Scientist: The target is a SLAP domain-containing protein from Bacillaceae, possibly just one domain of it: MHTLNYQTAWEKQISAKDKALVERKFEETILEEDTVQYTLIRKDRNYKNELLVLVLVHNTTDQDIMYKQKKLCLWHNDTLVAEHIFTLHNLTVKSNSSMPWTFIFPIGTYNLEEKIEIDHIFLRESIERKSEI

The starting design is a 71-residue minibinder: MSDEEKIEELKKAMEEILEKFEKKGGFTSEDVLNYLENFIQLTATPSQRKKLQKFLKKLIERWEKKMEEKQ

Folding the sequences together gives this model.
Amino acid sequence: MHTLNYQTAWEKQISAKDKALVERKFEETILEEDTVQYTLIRKDRNYKNELLVLVLVHNTTDQDIMYKQKKLCLWHNDTLVAEHIFTLHNLTVKSNSSMPWTFIFPIGTYNLEEKIEIDHIFLRESIERKSEI
Amino acid sequence: MSDEEKIEELKKAMEEILEKFEKKGGFTSEDVLNYLENFIQLTATPSQRKKLQKFLKKLIERWEKKMEEKQ
């Protein structure tokens, strides 16, 4: 059974409005089997002018996902607009679950105008092709 | 709850989170910033986030000063 999970430390502080938004995005997503998907919810900037991208991370695989040296790329249509290698000590997305998380792209890793709507923005893990024998 | 009351509630929660990182040890300022940003993004409205960003900057500066003093 696929579940929507929140970090325990945040559950008490999430507003009803934000929780409803996350739940709506979760319900709207068509989950694919045995993969990781990202649904964009919102983008923002912090005091350091880093790009903040709030997503639902959907894990339909049979293994928990941790971020260790994972390269994530943000696309606006067919244009690469951000990329960064993430190691996140505080994120584990359990098997058959979705979790909201904000990925932070530091200064110099993104080129995205604030006016661009999230409807045409996609987050994907970078796939480096290597010879597999 | 008023906007100001919510902001103060969130600031208190951020302080508690920071204290947990301090007690556990072994975290960088990047780790702390990442976690607190994630907290803000799920708990605050746009207007509240602007005020919390100023507070976050102060918390990170305080964390970095403490880490320097431990060296």

Where does it sit?

Colleague: Its second helix lies across target strands bearing L52, L54 and T102, beside the target's helical W10 and Q13. Target loops carrying Y47, H89 and N90 flank the site. All structures and binding effects here are computed predictions, not laboratory measurements.

Scientist: What do the binder mutations N34S and Q41L do?

Colleague: They are expected to help, and give us the working design. Leucine gives up glutamine's hydrogen bond to target D44 but adds target L54 to its contacts with L52 and T102, plausibly suiting that greasy patch. Binder position 34 shifts from target I104 to W101. Either mutation could be responsible.

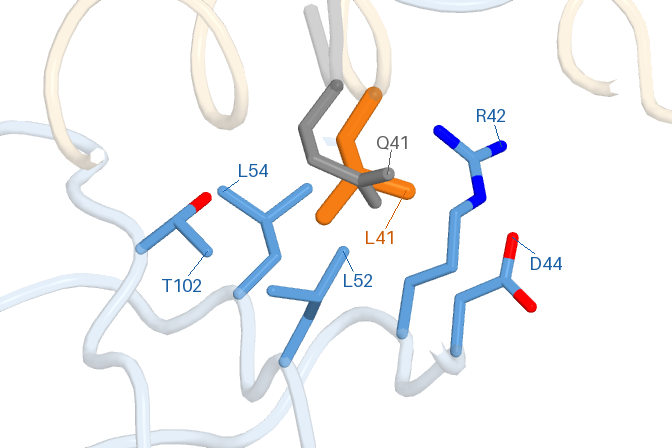
Q41L beside target R42, D44, L52, L54 and T102, with the old side chain gray, the new one orange and target residues blue. These views use one predicted model apiece and draw its polar contacts as dashes; some don't hold up in repeat predictions, and the text doesn't count them.

Scientist: How about K6H, L33N and T43Y?

Colleague: The predicted effect is strongly negative. Binder L33 had rested against target I104, and T43 against target Q13, with K6 grazing it. The variant cannot be placed reliably, so the cause is unclear.

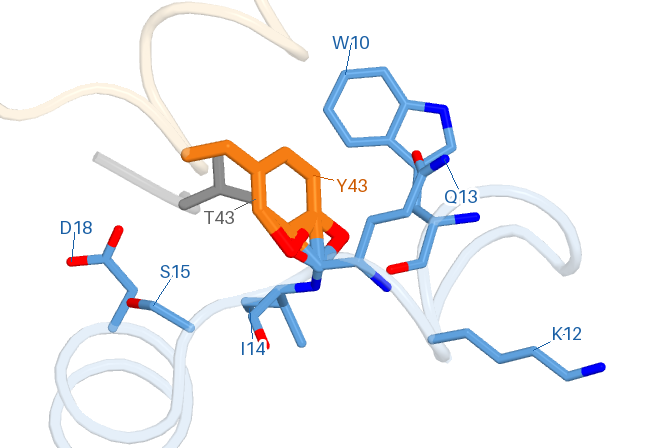
T43Y near target W10, Q13 and I14.

Scientist: And L41V with R49H?

Colleague: Predicted binding is essentially unchanged, so the working design stays. The shorter valine loses target L52, and histidine loses arginine's salt bridge to target D44. Relief from repulsion by target R42, or new hydrogen bonds to target Q13, may compensate.

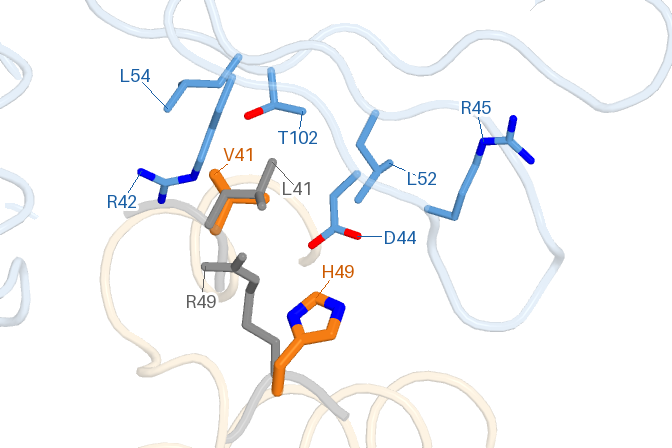
L41V and R49H with target R42, D44, L52 and L54.

Scientist: What about D31E, Y35F and L41I?

Colleague: That trial is expected to hurt. Glutamate keeps a hydrogen bond to target H89 but loses aspartate's bonds to that residue's backbone and to target N90, perhaps through its extra length. Phenylalanine loses target Q7 and W101, and isoleucine loses target L52.

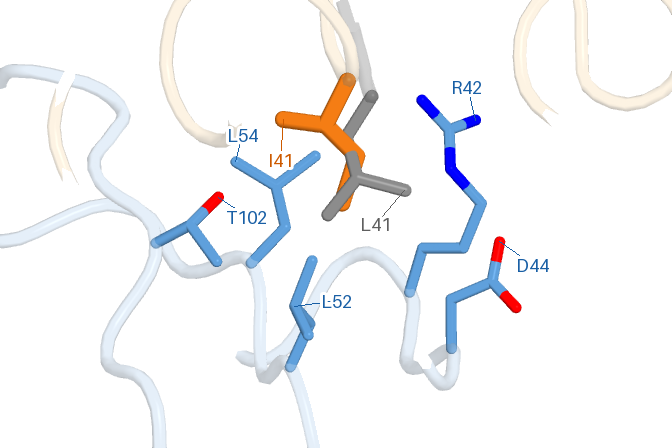
L41I among target L52, L54 and T102.

Scientist: Suppose we make A13V and K20E.

Colleague: The predicted effect is positive, and both enter the working design. Valine meets target Q13 as alanine did, perhaps more snugly, and binder E9 gains a hydrogen bond there. Binder position 20 makes no lasting contact either way.

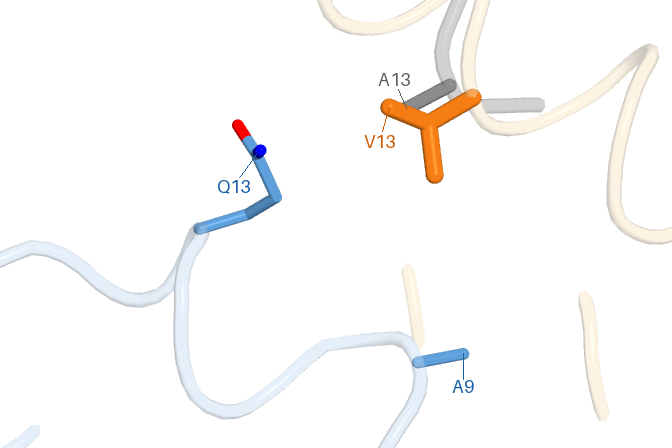
A13V next to target A9 and Q13.

Scientist: Then E9K and L33Q?

Colleague: These are expected to hurt. Lysine loses the hydrogen bond to target Q13. Glutamine still touches target I104 and adds bonds to target Y47 and K48, but exposed polar bonds compete with water and may be worth little.

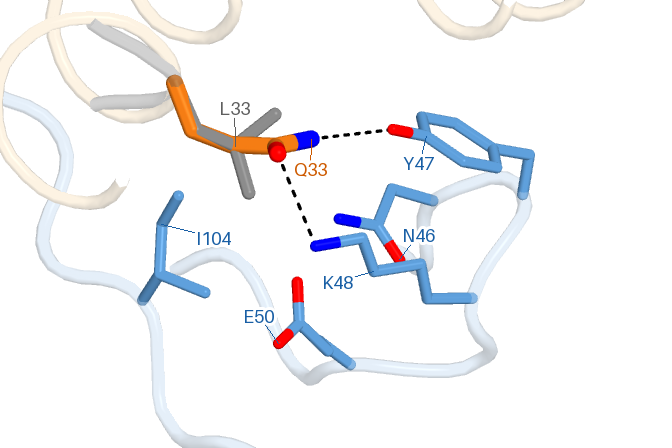
L33Q with target Y47, K48 and I104.

Scientist: What happens with V13I and L56K?

Colleague: The effect is predicted to be heavily negative. Isoleucine retains target Q13, but lysine only brushes target Y47, where leucine lay against the ring. Losing that nonpolar cover may matter, though binder L10 and E30 also lose contacts.

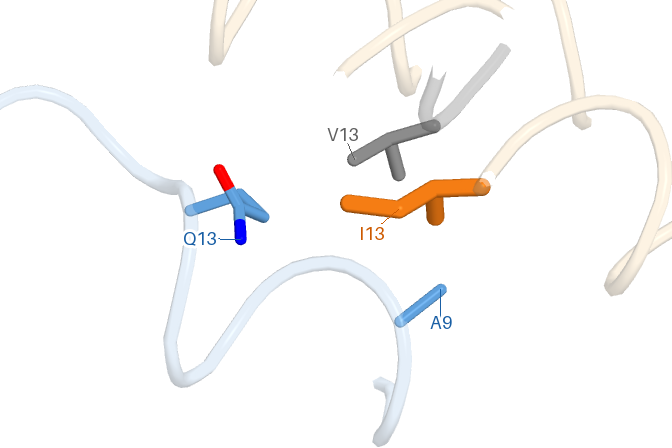
V13I alongside target A9 and Q13.

Scientist: And K6R, F27Y and E37Q together?

Colleague: They are expected to hurt considerably. Arginine adds a hydrogen bond to target Q13, but tyrosine loosens phenylalanine's contact with target H89 and N90. Glutamine loses glutamate's hydrogen bond to target N46 and its contact with target L52.

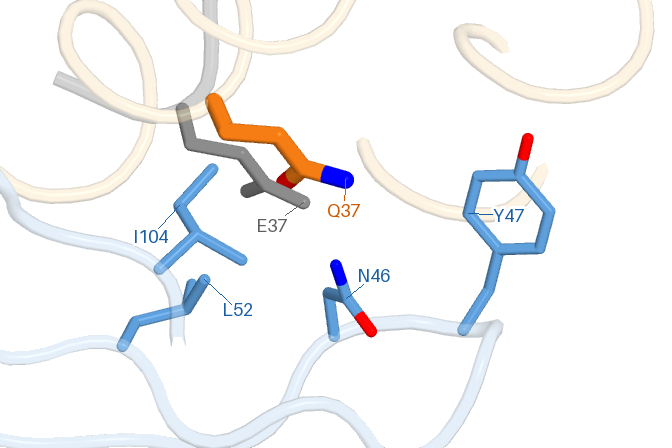
E37Q near target N46, L52 and I104.

Scientist: How do E30D and L41Q fare?

Colleague: Their predicted effect is negative. Aspartate seems too short to reach target H84 and L88 as glutamate did. Glutamine recovers its bond to target D44 but surrenders target L54.

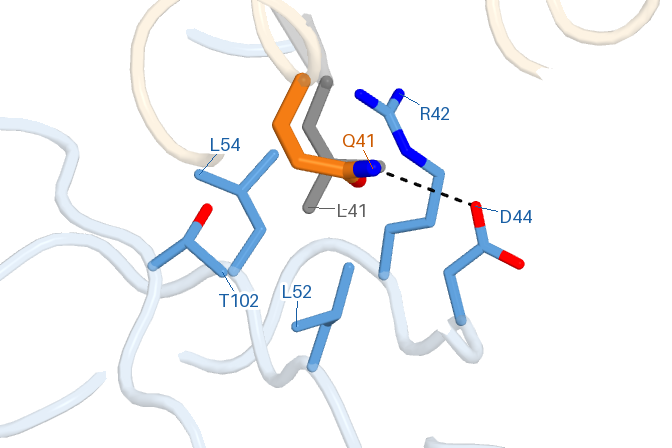
L41Q with target D44, L52, L54 and T102.

Scientist: What of E30W, T43V and K57V?

Colleague: This combination is expected to hurt badly. The original residues met target H84 and L88, Q13 and I14, and Y47, respectively. No dependable binding arrangement emerges, so contacts cannot explain the result.

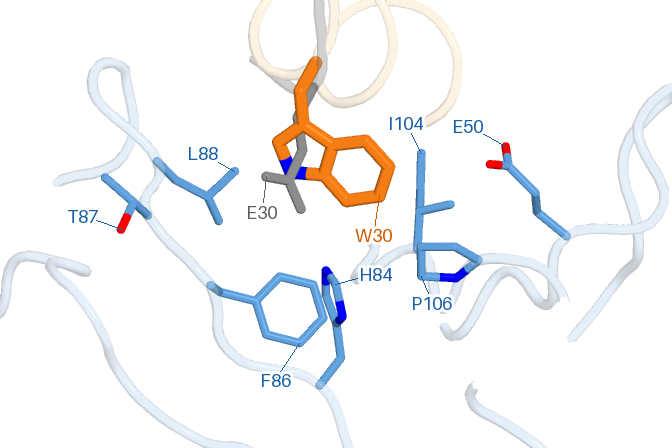
E30W near target H84, F86 and L88.

Scientist: What if we restore the starting residues with S34N and L41Q?

Colleague: The reversal is expected to hurt. Asparagine moves from target W101 back to I104, and glutamine again loses target L54. Binder F21 and F27 also leave target N90, mirroring the first trial.

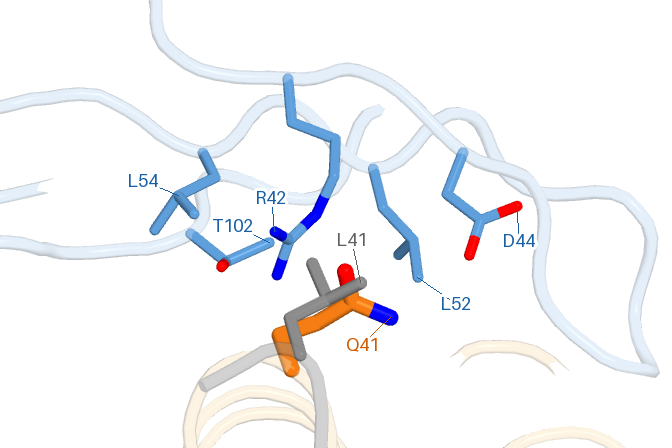
L41Q beside target R42, L52, L54 and T102.

Scientist: Next, F27Y, F39L and E61D?

Colleague: They are expected to help, and the working design takes all three. Tyrosine keeps target H89 and N90 this time, leucine keeps target W10 and Q13, and binder position 61 has no steady target partner. Binder Y35 gains a hydrogen bond to target Q7, perhaps because the smaller leucine lets the helix settle differently.

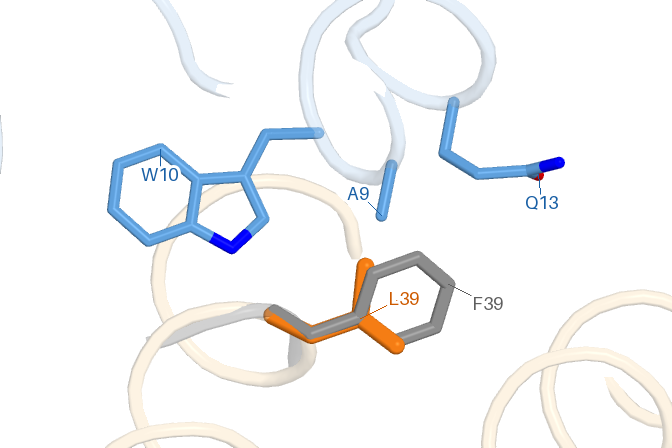
F39L against target A9, W10 and Q13.

Scientist: And I17N with L39F?

Colleague: Here the predicted effect is negative. Binder position 17 only skims target A9 either way, and phenylalanine has leucine's partners. However, binder Y35 loses its bond to target Q7, and binder L42 loses target I14. That suggests leucine fits better, though a polar residue at 17 could also disturb the binder's fold.

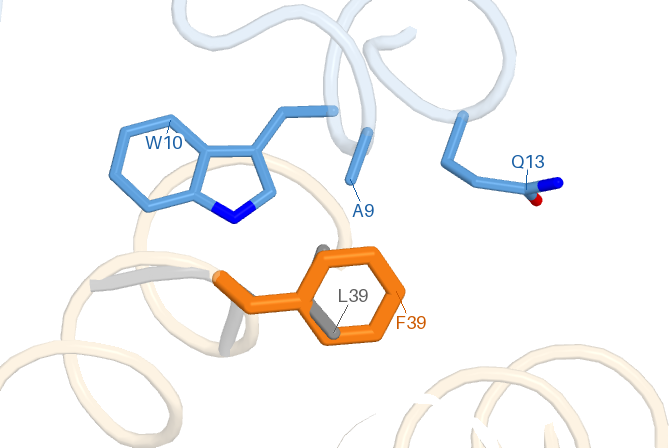
L39F by target A9, W10 and Q13.

Scientist: What do K6R, N38S and I60M bring?

Colleague: A positive predicted effect, so they join the working design. Arginine adds a hydrogen bond to target Q13, and flexible methionine settles against target Y47, which isoleucine hardly reached. Serine makes less contact than asparagine but preserves the hydrogen bonds to target T102. With K6R and F27Y both now accepted, E37Q becomes the likeliest cause of their earlier setback.

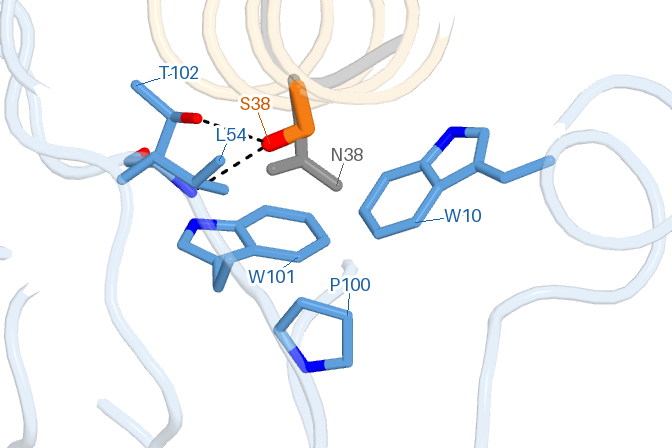
N38S with target W10, W101 and T102.

Scientist: How about F21I, D31Y and E37Y?

Colleague: These are expected to hurt. Isoleucine loses phenylalanine's contact with target N90. Binder Y31 reaches target L91 and W101 but forfeits aspartate's hydrogen bonds to target H89 and N90, a plausible cost. Binder Y37 keeps the bond to target N46.

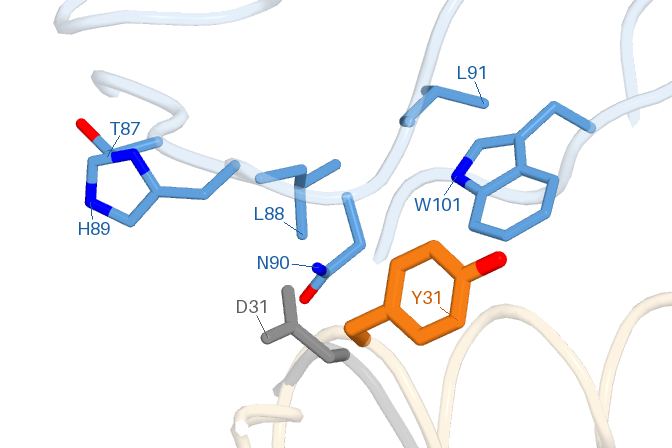
D31Y near target H89, N90, L91 and W101.

Scientist: And L33E, S38I and L41E?

Colleague: The predicted effect is sharply negative. Binder E33 and E41 form salt bridges with target K48 and R42, but approach the like-charged target E50 and D44. Binder position 41 also loses its nonpolar contacts, and isoleucine cannot supply serine's hydrogen bonds to target T102. Any of these could contribute.

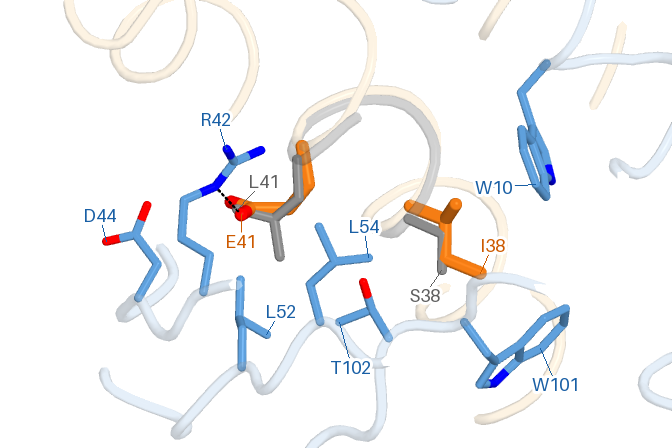
L41E and S38I with target W10, R42, D44 and T102.

Scientist: Which design comes out best?

Colleague: The working design completed by K6R, N38S and I60M, with a confidently modelled interface and far better predicted binding than the start: MSDEERIEELKKVMEEILEEFEKKGGYTSEDVLSYLESLILLTATPSQRKKLQKFLKKLMDRWEKKMEEKQ

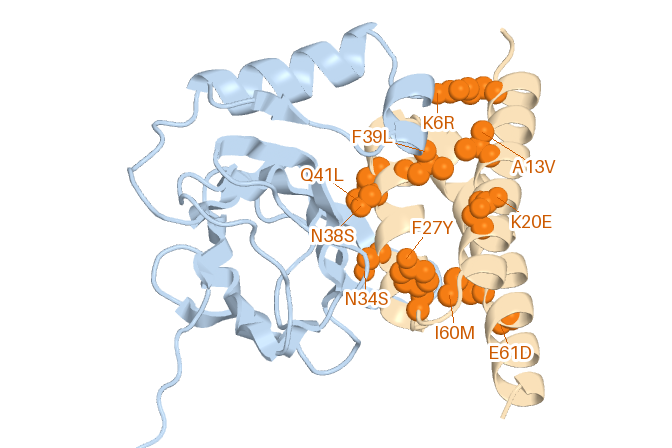
The final complex, with the target pale blue, the binder pale orange and side chains that differ from the start as orange spheres.

Scientist: So what does this target want from a binder?

Colleague: Mutations came in groups, so individual preferences are inferences. The predictions favor a nonpolar center: binder L41 over target L52 and L54, with valine apparently tolerated, and binder L39 and L42 against target W10. They favor polar partners around it: binder S38 for target T102, E37 for target N46, E30 for target H84, D31 for target H89 and N90, and R6 for target Q13. At the flanks, they favor an aromatic at binder position 27 and nonpolar binder residues 56 and 60 against target Y47.

They disfavor polar replacements at binder positions 33, 41 and 56, and changes that sacrifice the hydrogen bonds at 30, 31, 37 or 38. A new salt bridge is a doubtful bargain when it costs nonpolar contact or brings like charges together.